The target was an antibiotic biosynthesis monooxygenase from Hyphomicrobiales: MIYVIATVHIHPGKRADFLEAARSVIAHTVKEEGCLSYDLTSSITEPNAFVFVERWASRDALAAHFDTPHLQEWRRVSADYVVDRKVEVIHPEKVEDL

The starting binder was an antibody Fv with heavy and light variable domains: VH: QVQLQQPGAELVKPGASVKLSCKASGYTFTKYSINWVKQRPGQGLEWIGNVLPGDGEANYNEKFKNKATLTVDTSSSTAYMQLSSLTSDDSAFYYCVRMFIMTFEYWGQGTLVTVSA VL: EIVMTQAAPSVPVTPGESVSISCRSSKSLLPDYGGYYVNWFLQRPGQSPQLLIYRASNRFSGVPDRFSGSGSETAFTLRTSRVEAEDVGVYYCMQSDQVPYTFGSGTKLELK

Predicted starting complex, target first:
Amino acid sequence: MIYVIATVHIHPGKRADFLEAARSVIAHTVKEEGCLSYDLTSSITEPNAFVFVERWASRDALAAHFDTPHLQEWRRVSADYVVDRKVEVIHPEKVEDL
Amino acid sequence: QVQLQQPGAELVKPGASVKLSCKASGYTFTKYSINWVKQRPGQGLEWIGNVLPGDGEANYNEKFKNKATLTVDTSSSTAYMQLSSLTSDDSAFYYCVRMFIMTFEYWGQGTLVTVSA
Amino acid sequence: EIVMTQAAPSVPVTPGESVSISCRSSKSLLPDYGGYYVNWFLQRPGQSPQLLIYRASNRFSGVPDRFSGSGSETAFTLRTSRVEAEDVGVYYCMQSDQVPYTFGSGTKLELK
Repeated sequence: MIYVIATVHIHPGKRADFLEAARSVIAHTVKEEGCLSYDLTSSITEPNAFVFVERWASRDALAAHFDTPHLQEWRRVSADYVVDRKVEVIHPEKVEDL
Repeated sequence: QVQLQQPGAELVKPGASVKLSCKASGYTFTKYSINWVKQRPGQGLEWIGNVLPGDGEANYNEKFKNKATLTVDTSSSTAYMQLSSLTSDDSAFYYCVRMFIMTFEYWGQGTLVTVSA
Repeated sequence: EIVMTQAAPSVPVTPGESVSISCRSSKSLLPDYGGYYVNWFLQRPGQSPQLLIYRASNRFSGVPDRFSGSGSETAFTLRTSRVEAEDVGVYYCMQSDQVPYTFGSGTKLELK
């Protein structure tokens, strides 16, 4: 099980367009084999900053996600809204409940 | 080893259709998209579209959406491309390509389609 | 659609020389996972294309270390040092950043 943290900054005035496109890719991604969760969050202090918080069963599941037509379409559509992004793949040593 | 096996040639008449096959082996067919690429003799390469075999989801280059239909048969690990209403402009090599993380890693040897009266 | 431009249709070389092949995109590409989604292929006469470089700068398995790739945003370069006879063919760049995926028109490497 791995996490992905994708931090995205968008152009001012593109927030509504970005969120609409994101709803579509989320709706498709949650159906993928090996997708455990796929959530988009927003910063309350930085209105153009968003974070995808993703959990995947394996690195192979994440790799398959990159080949899906819905991610490819997402990349095409979102390219006009995005200023920059940083994507981190996290291999946890341990996940504890508190 | 990864292999994408394509027939070497197809001779077809104008106005007809042809269905090109791409038999995959050496990997889990449903985990990688199959992309199709056209190359006219002595010319460059054009991406036609792709299909993800696990669910049949596809993207098409707009230029080919009324020319090509991409399908898969997961039981035989075979991808298909049907080309319709053939003209001389369709005479070309057609390659199938396995993609992995947006990278065209492994190419078939191509099928030469010749459209001739 | 993103247009990939290879300005040089051919480059004549002498064996042992170094050569660079350029490719430019009509839009700035966005990097992901430490790289730009630009692939380089070699097509030798009578063969299908073969992958040389992925994500702009990573050599594919089995590719000799005399091949390297570099670039960012709109400008990408394939370099081969100490050209060998087997390096003859047509070199294509391709962007896989956004569908439709698009190729450069190719650059033919020819022995003088």

The site was a mostly helical surface of the target, running from Ala63, Phe66 and Asp67 through Pro69, His70 and Gln72 to Arg75, Arg76 and Asp80, beside a strand carrying Arg85 and Val87. The heavy chain covered mainly the stretch from Ala63 to Gln72, while the light chain faced the arginines and the strand. Both chains met Phe66, Gln72 and Arg75.

Binder residues are marked heavy or light and numbered sequentially along each chain; all others belong to the target. Structures and binding effects alike were predicted from modelled interfaces, and none was measured. Each trial modified the best design so far, called the reference, and was compared with it.

## Trial 1: heavy M99Y

With heavy M99Y, the binder was predicted to hold the target far less firmly. Heavy Met99, in CDR-H3, had rested against Asp67, and the tyrosine variant could not be placed reliably on the target. A rigid ring may not have fitted where a flexible methionine did. The starting design remained the reference.

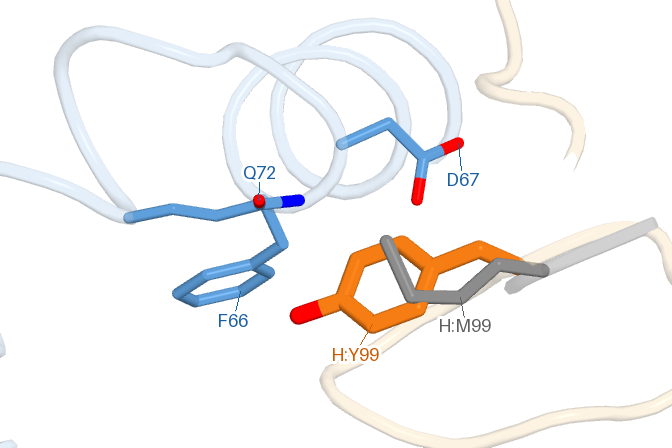
Heavy M99Y near Phe66, Asp67 and Gln72, with the old side chain gray, the new one orange and target residues blue. In every panel, a dashed line is a polar contact in that particular model; the text goes by what most predictions agree on, which may be fewer bonds.

## Trial 2: light D32G/D97T

For the light D32G/D97T variant, predicted binding deteriorated sharply. Light Asp32 in CDR-L1 and light Asp97 in CDR-L3 had each formed a salt bridge with Arg75, and without them no dependable binding geometry emerged. Removing the negative charge around that arginine was a plausible cause, although glycine could also have loosened its loop. The substitutions could not be judged separately, and both were dropped.

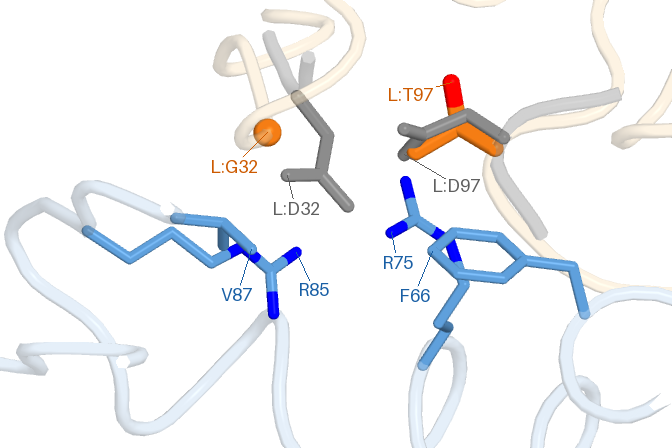
Light D32G/D97T laid onto the earlier design's pose, with Phe66, Arg75, Arg85 and Val87.

## Trial 3: light Q98L

After light Q98L, computed affinity was about level with the reference. Light Gln98, in CDR-L3, had lain against Arg76 and Ala79, whereas leucine met Arg75 and Ala79. Light Leu30 lost touch with Val82, and light Tyr37 with Arg75. The nonpolar side chain seemed to redistribute packing without adding to it, and it was not kept.

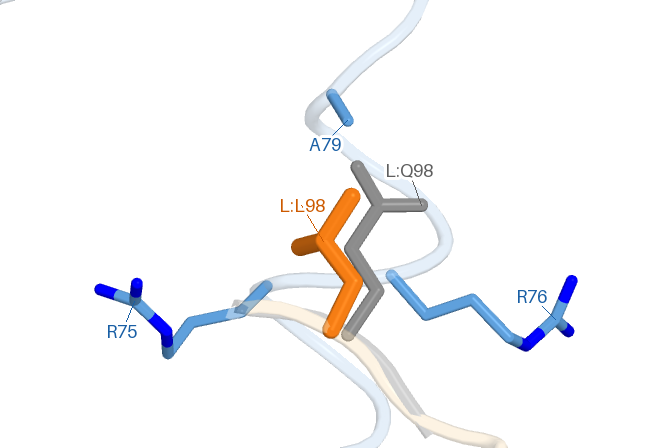
Light Q98L with Arg75, Arg76 and Ala79.

## Trial 4: heavy M102L and light V99I

Heavy M102L with light V99I was a predicted improvement. Heavy Met102, in CDR-H3, had touched Arg75. Leucine preserved that contact, reached Phe66 and made a hydrogen bond from its backbone to Asp67. In CDR-L3, light Ile99 lay against Gln72 and Arg76, as valine had.

The branched leucine may have fitted the phenyl ring better, but the extra carbon of isoleucine could also have helped, so neither took sole credit. The pair became part of the reference.

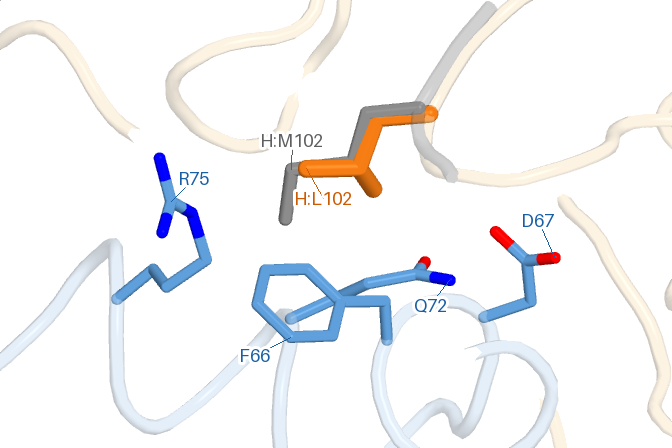
Heavy M102L with Phe66, Asp67, Gln72 and Arg75.

## Trial 5: light L30A

With light L30A, the modelled binder held the target much less firmly. Light Leu30, in CDR-L1, had leaned on Val82 and Arg85 at the strand side of the site, while alanine made no consistent contact. The binder shifted, and a salt bridge that light Asp32 made with Arg85 in the reference disappeared. A side chain long enough to reach the target probably helped to position this loop. The reference kept leucine.

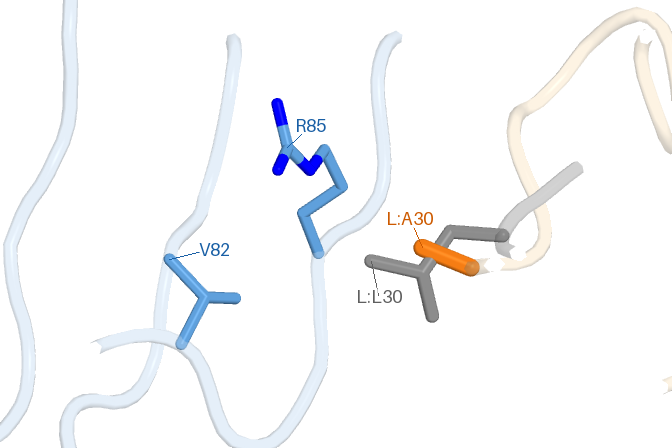
Light L30A with Val82 and Arg85.

## Trial 6: heavy N50R

For heavy N50R, binding was expected to deteriorate severely. Heavy Asn50, in CDR-H2, had hydrogen-bonded to Gln72, and with arginine the arrangement of the complex became uncertain. A long, charged side chain may have been hard to accommodate in space occupied by a small amide. The substitution was discarded.

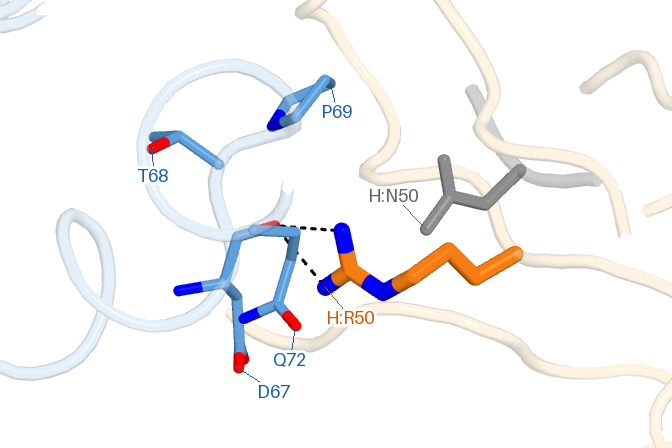
Heavy N50R with Asp67, Thr68, Pro69 and Gln72.

## Trial 7: light Y37F

After light Y37F, the binder showed a gain in predicted affinity over the reference. Light Tyr37, in CDR-L1, had contacted Arg75. Phenylalanine did so too and also met Phe66, as did nearby light Asp32. Removing the hydroxyl may have let the ring settle against the target's aromatic side chain without burying a polar group. This variant became the reference.

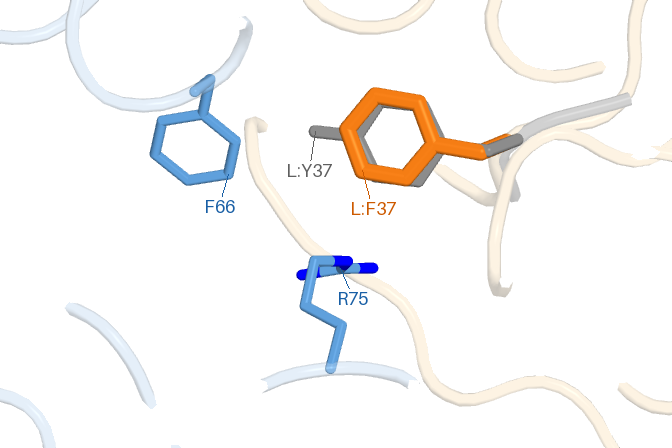
Light Y37F with Phe66 and Arg75.

## Trial 8: light L30Q

Light L30Q was computed to be an improvement. Where light Leu30 had rested against Arg85, glutamine hydrogen-bonded to it, and the residue's backbone bonded to Arg75. Read alongside the alanine variant, this suggested that the position needed reach, and that a polar tip suited the arginine-rich surroundings better than hydrocarbon did. Glutamine was carried forward.

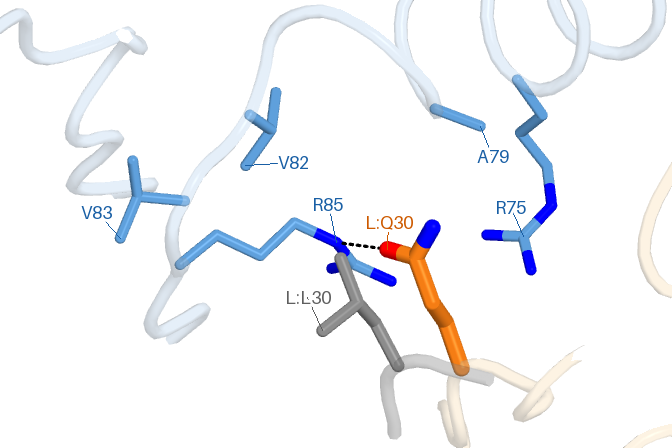
Light L30Q with Arg75, Ala79, Val82, Val83 and Arg85.

## Trial 9: heavy N50V

With heavy N50V, the binder was predicted to hold the target about as firmly as the reference did. Valine gave up the asparagine's hydrogen bond to Gln72 and sat against Pro69 instead. Heavy Asn59 lost its bond to the Pro69 backbone, and light Phe37 its contact with Arg75.

New nonpolar packing may have offset these losses. The bond from heavy Asn50 thus appeared replaceable, pointing to size or charge as the earlier difficulty with arginine. Asparagine stayed.

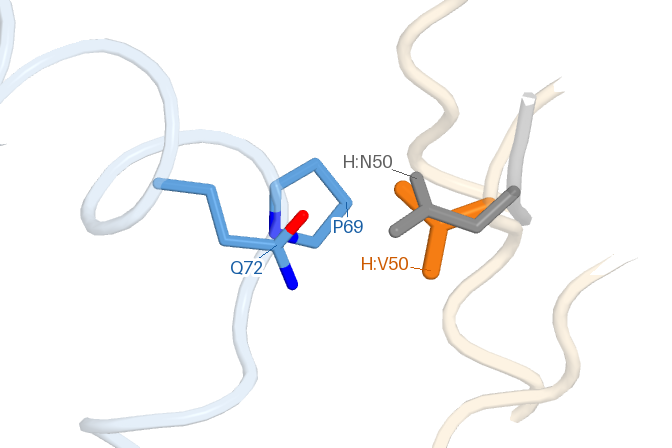
Heavy N50V with Pro69 and Gln72.

## Trial 10: heavy F100Y and light Q98L

For heavy F100Y with light Q98L, predicted binding persisted essentially unchanged. In CDR-H3, heavy Tyr100 met Ala63 as phenylalanine had, with no new bond from its hydroxyl. Light Leu98 again touched Arg75 and Ala79 in place of the glutamine's contact with Arg76, while light Gln30 and light Phe37 lost their interactions with Arg75. Since Q98L had been neutral alone, the tyrosine probably mattered little. Neither was adopted.

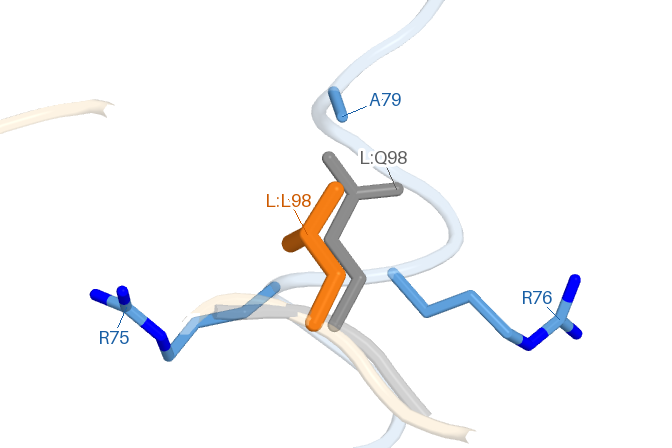
Light Q98L with Arg75, Arg76 and Ala79.

## Trial 11: heavy I101R

After heavy I101R, the binder showed a large loss in computed affinity. Arginine retained the CDR-H3 isoleucine's contact with Ala63 and its backbone hydrogen bond to Asp67, although light Phe37 parted from Arg75. These small differences did not explain the size of the loss. One possibility was the cost of confining a charge that gained no salt bridge. The reference was unchanged.

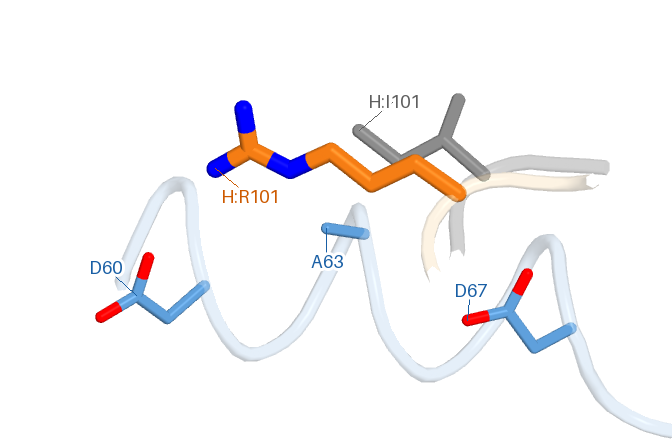
Heavy I101R with Asp60, Ala63 and Asp67.

## Trial 12: heavy S33V

Heavy S33V brought a predicted improvement. Heavy Ser33, in CDR-H1, had only grazed Asp67 and Gln72, whereas valine sat directly against Asp67. Heavy Ile101 regained contact with Phe66, while heavy Leu52 lost contact with Thr68. The branched side chain likely filled space that serine had left open, showing how a nonpolar group could be useful even beside an acidic residue. Valine joined the reference.

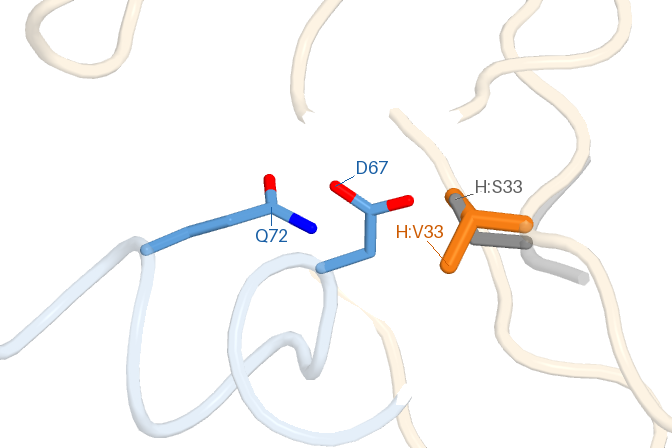
Heavy S33V with Asp67 and Gln72.

## Trial 13: heavy N59D

With heavy N59D, the binder was expected to hold the target far less firmly. Heavy Asn59, in CDR-H2, had rested on Pro69 and hydrogen-bonded to its backbone. Aspartate, similar in shape but lacking the amide's hydrogen-bond donor, lost these interactions and put a negative charge near Glu73. Repulsion probably compounded the missing bond.

The heavy Asn50 bond to Gln72, the heavy Leu102 contact with Arg75 and a salt bridge from light Lys27 to Asp80 also vanished. Heavy Leu52 reached Thr68 and heavy Leu102 reached Gln72, apparently without compensating. The substitution was dropped.

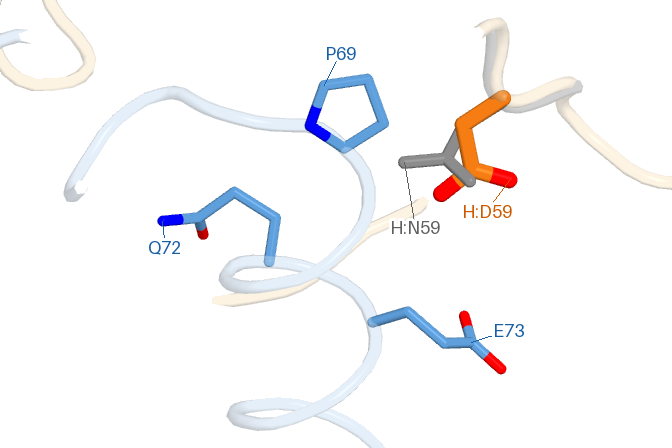
Heavy N59D with Pro69, Gln72 and Glu73.

## Trial 14: light Y33F

For light Y33F, modelled binding stayed about the same. Light Tyr33, in CDR-L1, had lain against Phe66, and phenylalanine added Ala63. Light Gln30 recovered its bond to Arg85, which had lapsed in the reference. However, heavy Ile101 lost Phe66, heavy Leu102 lost Arg75, and the light Lys27 bridge to Asp80 broke. Gains and losses seemed to cancel, so removing a hydroxyl near Phe66 was no general recipe. Tyrosine was retained.

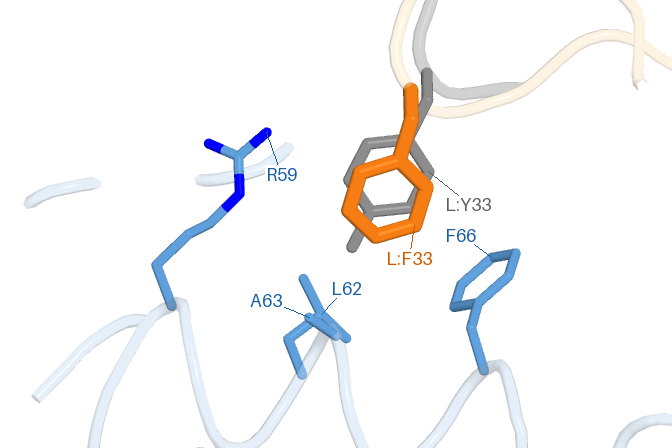
Light Y33F with Arg59, Leu62, Ala63 and Phe66.

## Trial 15: heavy L102A and light D32L

After heavy L102A with light D32L, predicted affinity was on a par with the reference. Heavy Ala102 kept the backbone bond to Asp67 but no longer reached Phe66 or Arg75. Light Leu32 stayed against Phe66 and exchanged the aspartate's salt bridges with Arg75 and Arg85 for contact with Val87. Heavy Asn59 gained a bond to Gln72 and light Gln30 one to Arg85, while the links from light Lys27 to Asp80, light Phe37 to Arg75 and light Tyr101 to Gln72 were lost.

The charge of light Asp32 was therefore dispensable in this setting, perhaps because leucine supplied packing and light Asp97 remained, unlike in trial 2. Opposing effects of the substitutions could not be excluded, and neither was kept.

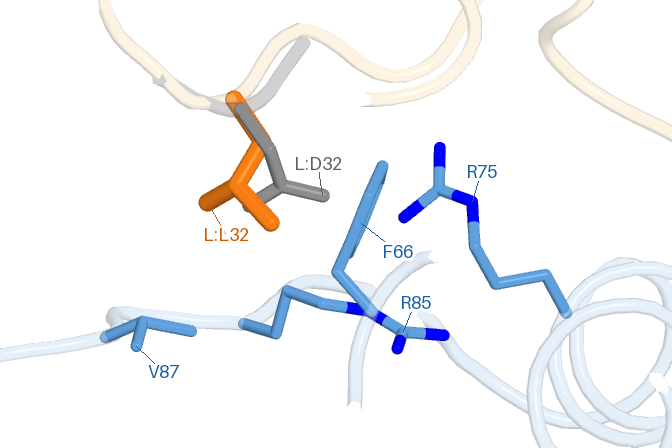
Light D32L with Phe66, Arg75, Arg85 and Val87.

## The resulting design

The best design came from trial 12 and carried heavy S33V/M102L and light L30Q/Y37F/V99I. It was predicted to bind far better than the starting binder, and its interface was modelled with confidence.

Its sequences were: VH: QVQLQQPGAELVKPGASVKLSCKASGYTFTKYVINWVKQRPGQGLEWIGNVLPGDGEANYNEKFKNKATLTVDTSSSTAYMQLSSLTSDDSAFYYCVRMFILTFEYWGQGTLVTVSA VL: EIVMTQAAPSVPVTPGESVSISCRSSKSLQPDYGGYFVNWFLQRPGQSPQLLIYRASNRFSGVPDRFSGSGSETAFTLRTSRVEAEDVGVYYCMQSDQIPYTFGSGTKLELK

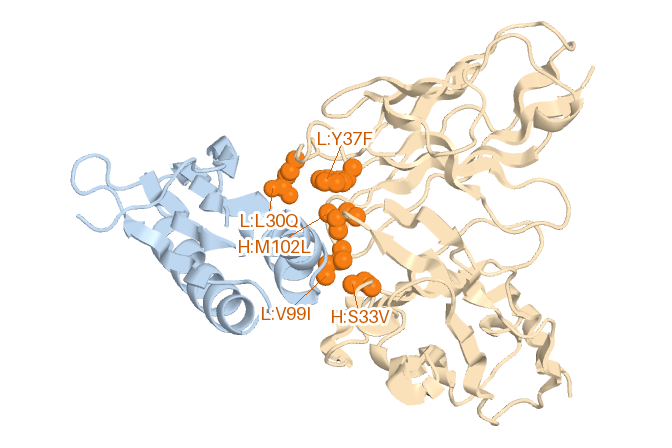
The whole final complex, with the target pale blue, the binder pale orange and side chains differing from the start as orange spheres.

## What the target favored

The predictions favored close, uncharged packing around Ala63, Phe66 and Asp67. This came from a small branched residue at heavy 33, methionine at heavy 99, aliphatic residues at heavy 101 and 102, and rings at heavy 100, light 33 and light 37, where phenylalanine was preferred. The backbones of heavy 101 and 102 supplied hydrogen bonds to Asp67.

Around Pro69, His70 and Gln72, the favored design used a compact neutral residue at heavy 50 and a hydrogen-bond donor at heavy 59, supported by heavy Leu52, heavy Glu57, light Ile99 and light Tyr101. On the arginine-rich side, it placed a long polar residue at light 30 and aspartates at light 32 and 97 against Arg75, although light 32 accepted leucine in one combination.

The predictions argued against tyrosine at heavy 99, arginine at heavy 50 or 101, an acid at heavy 59 near Glu73, shortening light 30 to alanine, and removing the light 32 and 97 aspartates together.